Scientist: Two sequences to start with. The target is a DUF1905 domain-containing protein from Agreia bicolorata, possibly just one domain of it: MKPVIFDAQLYSLPSTNAWVFVSLPLDASDEIRERTSVPRPGFGSVYVTATIGSTTWTTSIFPESGGGPYVLPVKKTVRSAEGIAVGDTATVTVEIDLSRY
The binder is a nanobody, and this is its starting design: QVQLQESGGGLVQAGGSLRLSCAASGSNILVVNAGWYRQAPGKEREFVAAIDLFGSTNYADSVKGRFTISRDNAKNTVYLQMNSLKPEDTAVYYCAVEIYRPPTRIYWGQGTQVTVSS

A model of the two together, with the target as the first chain:
């Protein structure tokens, strides 16, 4: 699968004040859901390599149960390194190794 | 180190209620998706209920309207309120929790016996 490149606004969830996320585009999310639909234990999270600016890290993206966008946590170390915060827009690259699925 | 602590099972009369708890502990963890599965003797493990990070819930048809899954993110704890219990609900109940500690991993509880007598 080609890398997914998108702009997204950083947000937090009310119940997780310390945790910050971006949402993937819906069309990319639909493709990821299709390409990773092999039966497996769990709830459908997908292992990814993410890049913002000059910072690359490995993490997971989480599906919405209603077929909505996947979400990507943007941990504090990445936010600090890139000087971004809740409310900012970042250019995000997400890469998936589909051989895992 | 991530650990799960399950509690709340036991013996109950038909029509009764139980509340299962599954608490995740560890530094810098986020409970993403969580749910319960159950396994009766001689049967396959089956889905019971799930809740996602956004609070959206999903239930097996056999438990809809009787069971309610909920979460307390401040405590990293997931609950299953089981009402109007039937003998058919007798099983070992396993919590399953997706925990983000890059990467995300699935953790399973050790299982909690629920026995519903007539």
């Amino acid at each position: 699968m080609k890398p997914v490149i998108f702009d997204a606004q950083l947000y937090s969830l009310p119940s997780t004040n310390a945790w910050v996320f971006v949402s993937l585009p819906l069309d990319a999310s639909d493709e990821i859901r299709e390409r990773t639909s092999v039966p497996r234990p769990g709830f459908g999270s997908v292992y990814v390599t993410a890049t913002i600016g000059s910072t690359t890290w490995t993490t997971s993206i989480f599906p919405e149960s209603g077929g909505g966008p996947y979400v990507l946590p943007v941990k504090k170390t990445v936010r600090s390194a890139e000087g971004i915060a809740v409310g900012d827009t970042a250019t995000v690259t997400v890469e998936i190794d589909l051989s895992r699925y | 180190q991530v650990q799960l602590q399950e509690s709340g099972g036991g013996l109950v009369q038909a029509g009764g209620s139980l509340r299962l708890s599954c608490a995740a502990s560890g530094s810098n963890i986020l409970v993403v998706n969580a749910g319960w599965y159950r396994q009766a003797p001689g049967k396959e493990r089956e889905f019971v209920a799930a809740i996602d990070l956004f609070g959206s819930t999903n239930y097996a048809d056999s438990v809809k309207g009787r069971f309610t899954i909920s979460r307390d993110n401040a405590k990293n704890t997931v609950y299953l309120q089981m009402n109007s219990l039937k003998p058919e609900d007798t099983a070992v109940y396993y919590c399953a929790v997706e925990i983000y500690r890059p990467p995300t991993r699935i953790y399973w509880g050790q299982g909690t016996q629920v026995t519903v007598s007539s």
Both are numbered straight along the chain, not by an antibody scheme. How does the binder sit?

Colleague: All three CDR loops touch the target, on a patch of strands and loops. In CDR1, L30 lies against the target's T16, W19 and F21, V32 against its F62, and N33 against its F43. In CDR2, L53 reaches the target's L13 and F21, F54 covers L13, E64 and V71, and the D52 side chain hydrogen-bonds to S65. In CDR3, A96 and E98 flank the target's F43, Y100 meets W19, F62 and P73, P103 touches Y47, T104 hydrogen-bonds to S60, and I106 rests on G42. Framework residue N73 adds a hydrogen bond to the target's S15. Everything here, structures and effects on binding alike, is estimated by computer modelling and still untested in the lab.

Scientist: The first mutant carries two CDR2 edits together, F54H and S56N. Is predicted binding to the target lower or higher with them?

Colleague: Higher, in the prediction. F54 is purely hydrophobic and covers the target's L13, E64 and V71. H54 gives up V71 but stays on L13 and E64, adds Y11, and hydrogen-bonds to both Y11 and E64. S56 only grazes the target's S65, whereas N56 hydrogen-bonds to E64. A likely reason is that polar side chains suit the acidic E64 better, but the edits come as a pair, so neither can take the credit. One awkward feature appears: the binder's D52 now sits close to E64, negative beside negative. Both edits carry forward.

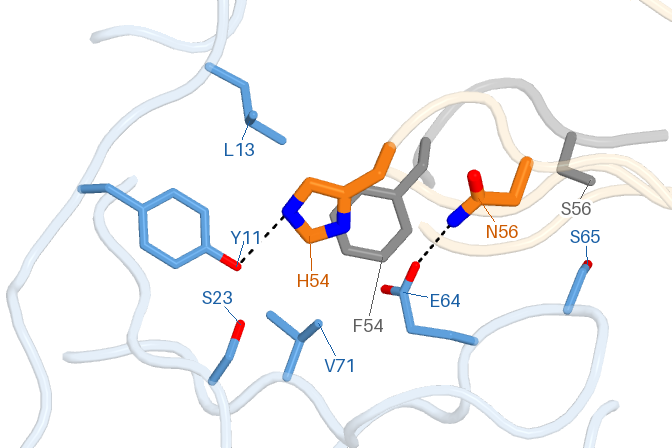
Close-up of F54H and S56N, with the old side chains in gray, the new ones in orange and target residues including Y11, L13 and E64 in blue. Each close-up shows one of several predicted models, with close polar atoms joined by dashes; some don't hold up in repeat predictions, and the text doesn't count them.

Scientist: Now CDR1, with L30S. Were the binder to carry that edit, how would it fare against the best design so far?

Colleague: Likely far worse, by the prediction. L30 fills a greasy spot against the target's T16, W19 and F21. With S30 the modelling doesn't settle on a trustworthy placement of the binder, so there are no new contacts worth reading. The probable cause is that serine is too small and too polar to replace leucine beside two aromatic rings. L30 stays.

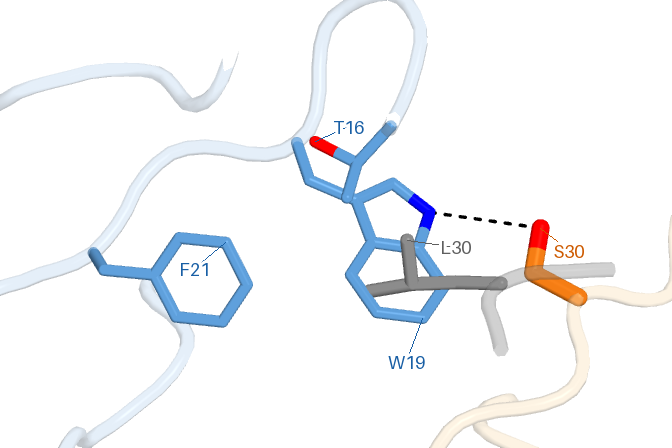
Close-up of L30S, with the target's T16, W19 and F21.

Scientist: The same position, but a large aromatic: L30Y. Does it leave the predicted affinity intact?

Colleague: No, predicted affinity drops, and by a lot. Again the model gives no placement to rely on, so what Y30 would touch is unknown. Tyrosine can stack on aromatic residues such as the target's W19 and F21, but it is bulkier than leucine and carries a hydroxyl. Perhaps the space L30 occupies can't take that. The best design so far is unchanged.

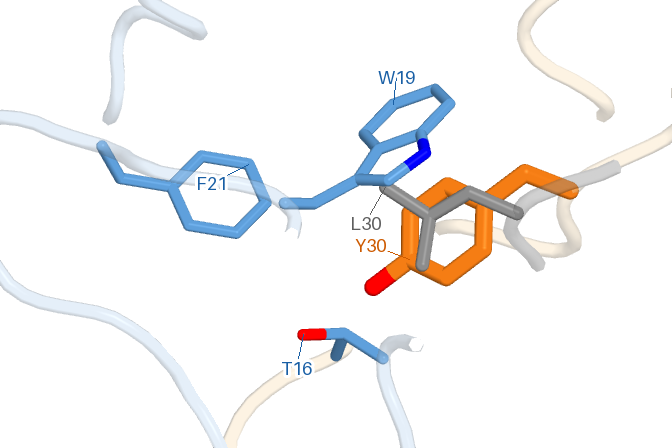
Close-up of L30Y, with the target's T16, W19 and F21.

Scientist: Imagine a mutant that differs from the best design so far only by N28S, also in CDR1. How would its predicted affinity compare?

Colleague: Comparable, roughly unchanged. N28 lies at the rim and only brushes the target's W19, and S28 does the same. Swapping one small polar side chain for another where there is so little contact probably leaves little to gain or lose. The edit isn't kept.

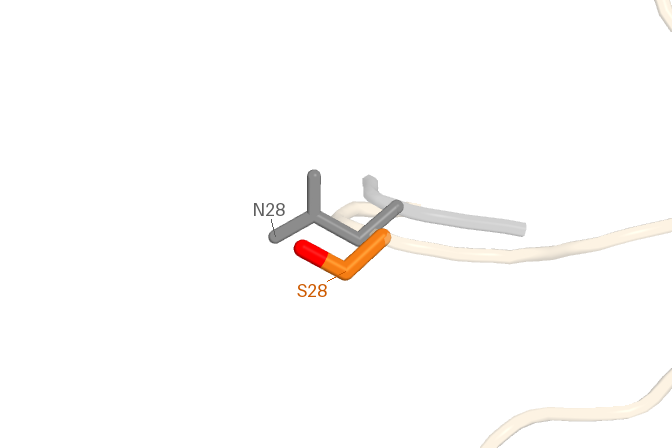
Close-up of N28S, where no target residue is close enough to be drawn.

Scientist: Back to CDR2, where D52 sits near the target's E64. Take D52E, which keeps the charge and lengthens the side chain. Is predicted binding lower or higher?

Colleague: Lower, in the prediction. The contacts alone don't show why: E52 still touches the target's E64 and S65, keeps the side-chain hydrogen bond to the S65 backbone, and adds one to the S65 side chain. What the edit doesn't remove is the negative charge beside E64, and the longer acid may simply fit less well there. D52 stays for now.

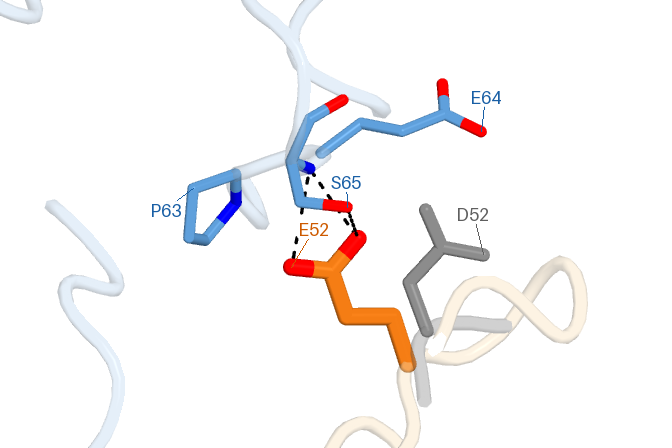
Close-up of D52E, with the target's P63, E64 and S65.

Scientist: What about H54F? It puts the original phenylalanine back but leaves N56 in place. How would that mutant fare?

Colleague: Likely on par with the best design so far, as predicted. F54 regains the target's V71 and keeps L13 and E64, but the hydrogen bonds to Y11 and E64 go. N56 also loses its hydrogen bond to E64, while D52 moves off E64 and bonds to S65 again. Greasy contact and polar contact seem to trade evenly here. It also means the first mutant's predicted gain can't be pinned on H54 alone. H54 remains.

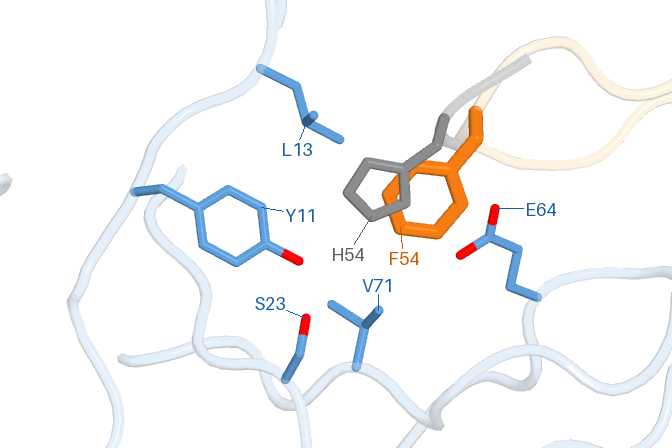
Close-up of H54F, with the target's Y11, L13, E64 and V71 among the residues drawn.

Scientist: G35T next, at the end of CDR1. Does this edit leave the predicted affinity intact?

Colleague: Yes, it looks intact. G35 has no side chain and just grazes the target's F43, while T35 rests against that ring. The binder's N73 also gains a side-chain hydrogen bond to the P14 backbone. Extra contacts with no predicted benefit suggest that something offsets them, though the contacts don't say what. G35 stays.

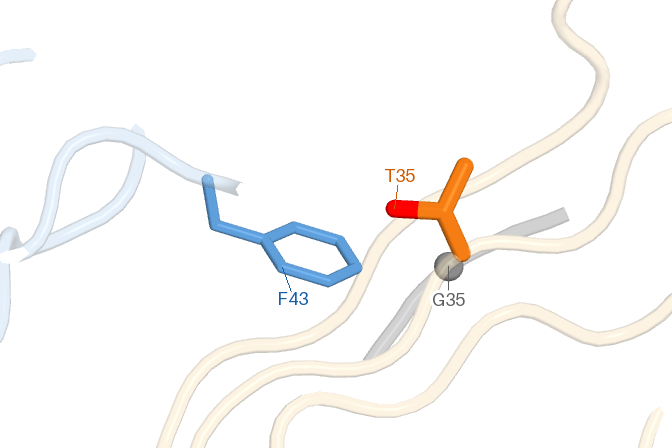
Close-up of G35T, with the target's F43.

Scientist: Over to CDR3, with P102D. If that were the only difference from the best design so far, how would the predicted affinity compare?

Colleague: Higher. P102 has no lasting contact with the target, and D102 forms a salt bridge with the target's K75. There is a price nearby: P103 comes off Y47, and T104 loses its backbone hydrogen bond to S60. The new pairing of opposite charges probably outweighs that. D102 joins the best design so far.

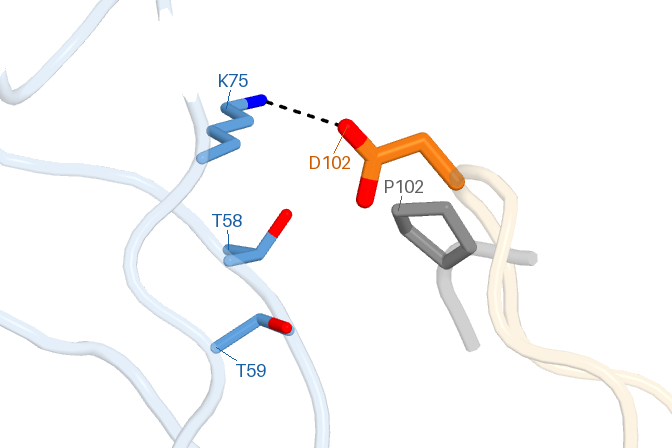
Close-up of P102D, with the target's T58, T59 and K75.

Scientist: And right next door, P103L. Is predicted binding lower or higher with this edit?

Colleague: Higher, by the prediction. With D102 in place, P103 has no steady contact, whereas L103 lies against the target's Y47 and T59. Elsewhere L53 reaches F62, T104 touches S45, and the E98 side chain hydrogen-bonds to the F43 backbone, though E98 no longer touches F62. Leucine's longer hydrophobic side chain likely covers ground that proline leaves open. L103 is carried forward.

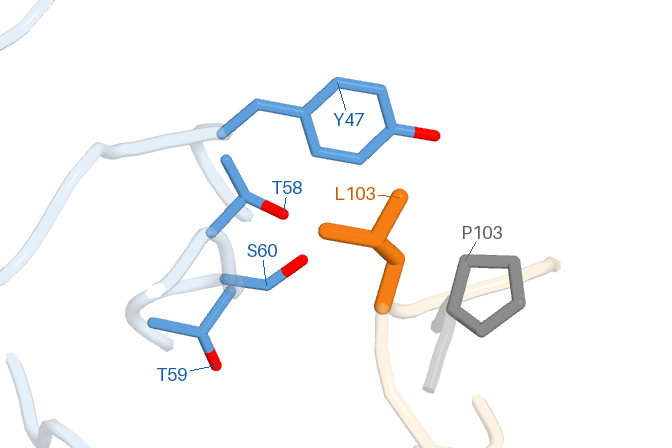
Close-up of P103L, with the target's Y47, T58, T59 and S60.

Scientist: Position 30 again, this time L30I, which has the same atoms in a different arrangement. How would that mutant fare against the best design so far?

Colleague: Likely far worse, by the prediction. I30 holds on to the target's W19 but loses T16 and F21. The damage spreads: N73 comes off T16, E98 loses its hydrogen bond to the F43 backbone, and T104 loses its backbone hydrogen bond to S60. Isoleucine is as greasy as leucine but branches closer to the backbone, so shape seems to matter here as well as hydrophobicity. L30 stays.

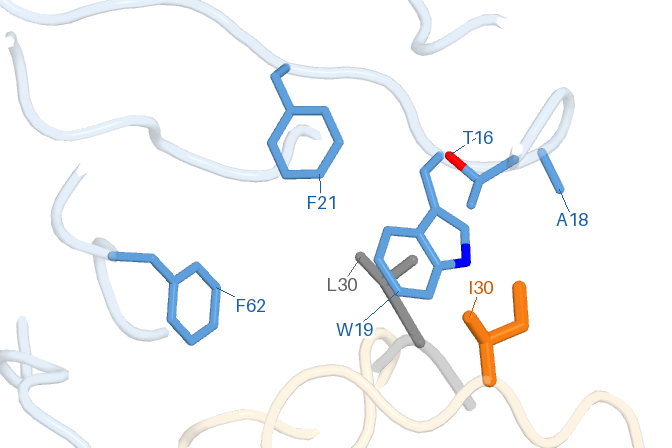
Close-up of L30I, with the target's T16, W19, F21 and F62 among the residues drawn.

Scientist: Position 52 again as well, with D52H. Does the predicted affinity stay intact?

Colleague: No, it actually increases. D52 touches the target's E64 and hydrogen-bonds through its side chain to the S65 backbone. H52 gives up that bond but rests on both E64 and S65. Losing a hydrogen bond and still coming out ahead fits the idea that an acid is poorly placed beside E64, which would also suit the poor showing of D52E. H52 is now part of the best design so far.

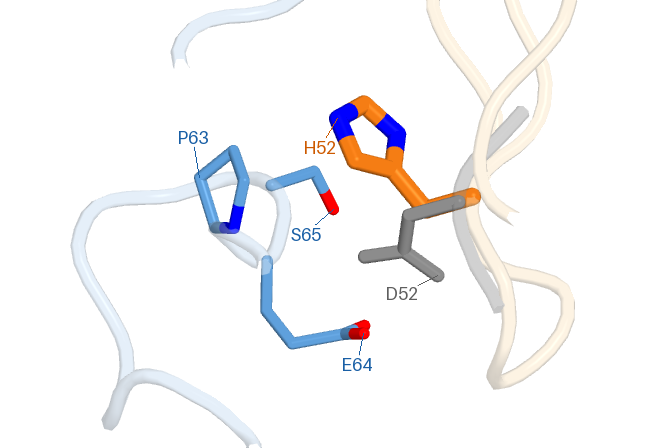
Close-up of D52H, with the target's P63, E64 and S65.

Scientist: V32I, in CDR1, adds just one carbon. How would a mutant with only that edit compare in predicted affinity?

Colleague: Much lower. I32 still touches the target's F62, just as V32 does, so the loss shows up around it: N33 drops its side-chain hydrogen bond to the P63 backbone, L53 leaves F62, and E98 leaves G42. The extra carbon may be crowding a tight spot and nudging its neighbors. V32 stays.

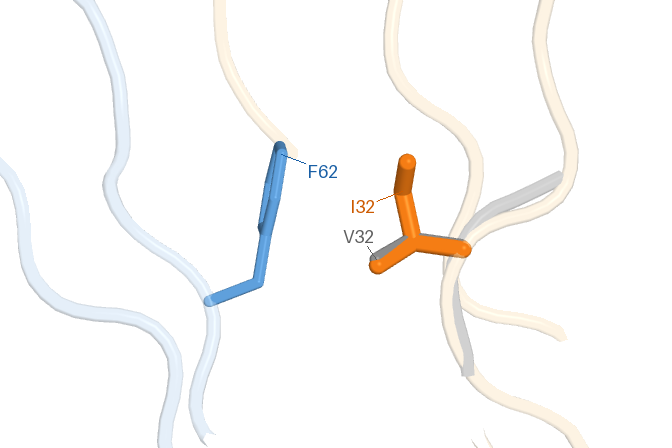
Close-up of V32I, with the target's F62.

Scientist: Now a pair: H52D, which restores the original aspartate, together with R101E in CDR3. Is predicted binding lower or higher?

Colleague: Lower, and by a wide margin in the prediction. D52 only grazes the target's S65, where H52 rests on E64 and S65. E101, like R101, just skims W19, and it also comes near K75. The whole binder shifts: L30 loses T16 and F21, and N33 loses its bond to the P63 backbone, while Y100 picks up F21. Both edits add negative charge, which may hurt near E64, but the pair can't say how the blame divides. Neither is kept.

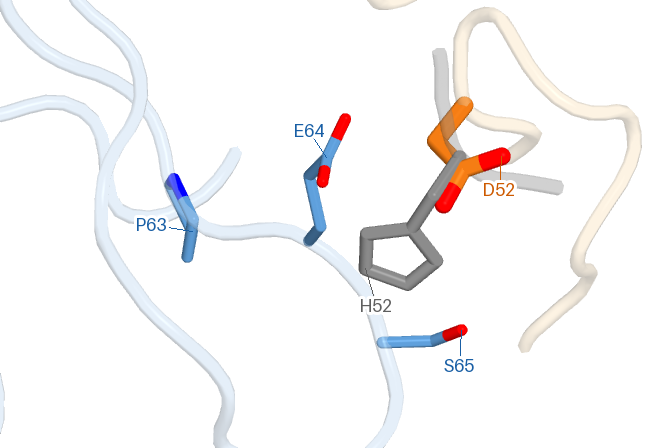
Close-up of H52D, with the target's P63, E64 and S65.

Scientist: E98R reverses a charge in the middle of CDR3. How would that mutant fare?

Colleague: Likely far worse than the best design so far, as modelled. E98 touches the target's G42 and F43, and its side chain hydrogen-bonds to the F43 backbone and to S45. R98 keeps a bond to S45 but loses G42 and F43. The binder shifts, and L30 again comes away from T16 and F21. The longer, positively charged arginine probably can't fill glutamate's place beside F43. E98 stays.

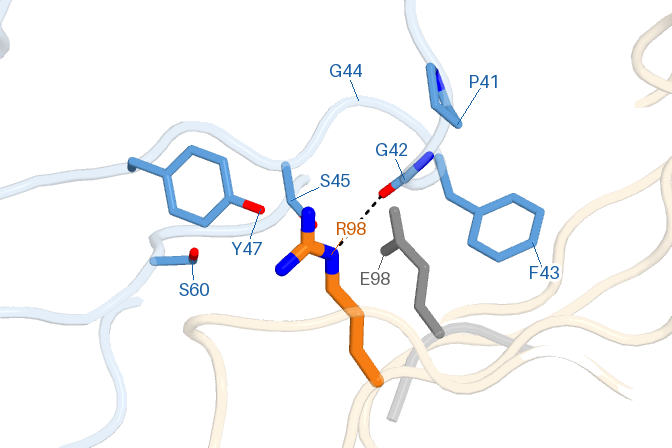
Close-up of E98R, with the target's G42, F43, G44 and S45 among the residues drawn.

Scientist: What about R101E by itself, with H52 kept? Does that leave the predicted affinity intact?

Colleague: No, predicted affinity drops, though less severely than for the pair. So R101E carries a cost of its own, and returning to D52 seems to add to it. At position 101 itself little changes, since either side chain barely meets the target's W19. But the binder shifts, L30 loses T16 and F21, and N33 loses its bond to the P63 backbone. Those losses may account for the drop; why this edit triggers them isn't clear from the contacts. R101 stays.

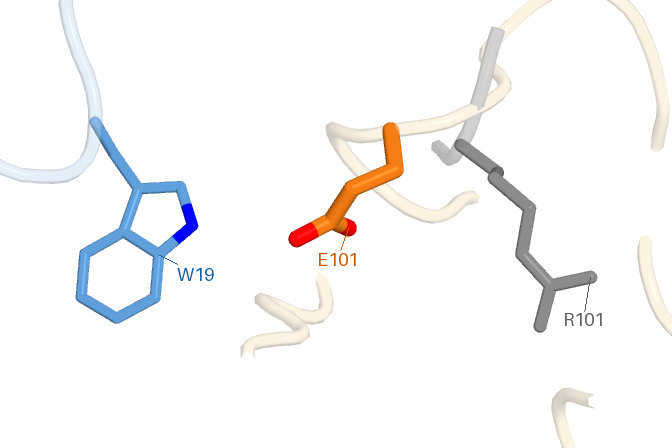
Close-up of R101E, with the target's W19.

Scientist: And L30W, the largest side chain at that position. How would its predicted affinity compare?

Colleague: Much lower. In the best design so far, L30 touches the target's T16, W19, F21 and F62. W30 keeps only W19 and adds A18. The binder shifts, H52 comes off E64 and S65, and N33 loses its bond to the P63 backbone. Tryptophan is probably too big for the space leucine fills. L30 stays.

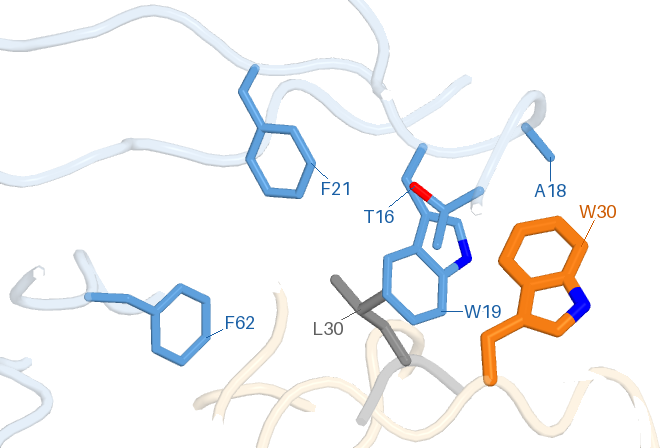
Close-up of L30W, with the target's T16, A18, W19, F21 and F62.

Scientist: Where does that leave the design?

Colleague: The best overall is the mutant that took up D52H, carrying D52H, F54H, S56N, P102D and P103L together. It is predicted to bind far better than the starting design, and its modelled interface is confident. Its sequence: QVQLQESGGGLVQAGGSLRLSCAASGSNILVVNAGWYRQAPGKEREFVAAIHLHGNTNYADSVKGRFTISRDNAKNTVYLQMNSLKPEDTAVYYCAVEIYRDLTRIYWGQGTQVTVSS

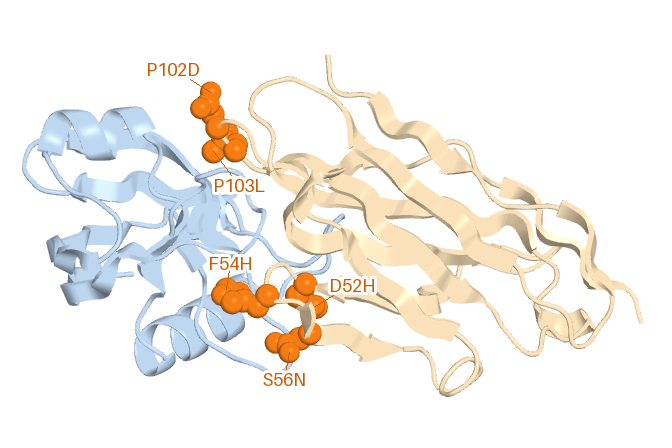
The whole final complex, with the target in pale blue, the binder in pale orange and the side chains that differ from the start as orange spheres.

Scientist: So what does this target want from a binder?

Colleague: First, the predictions favor a leucine at position 30, set among the target's T16, W19, F21 and F62. Serine, tyrosine, isoleucine and tryptophan all fare far worse there, so being greasy or aromatic isn't enough. Valine at 32, against F62, looks similarly strict, since even isoleucine costs a lot.

Near the target's E64, they favor avoiding acids. At position 52, histidine beats aspartate, and glutamate does worse than aspartate. At 54, histidine and phenylalanine come out about equal with N56 present, so that spot accepts polar or greasy contact, and the share owed to N56 stays open.

In CDR3, E98 is worth keeping for its contacts with F43 and S45, and arginine is a poor stand-in. An acid at 102 can pair with K75, and a leucine at 103 can cover Y47 and T59. Acids aren't welcome everywhere in that loop, though: glutamate at 101 is predicted to hurt, for reasons the contacts leave unclear.

Positions 28 and 35 tolerate the single edit tried at each. L53, Y100 and T104 also make broad contacts with the target, but no edit tests them, so their importance is only inferred.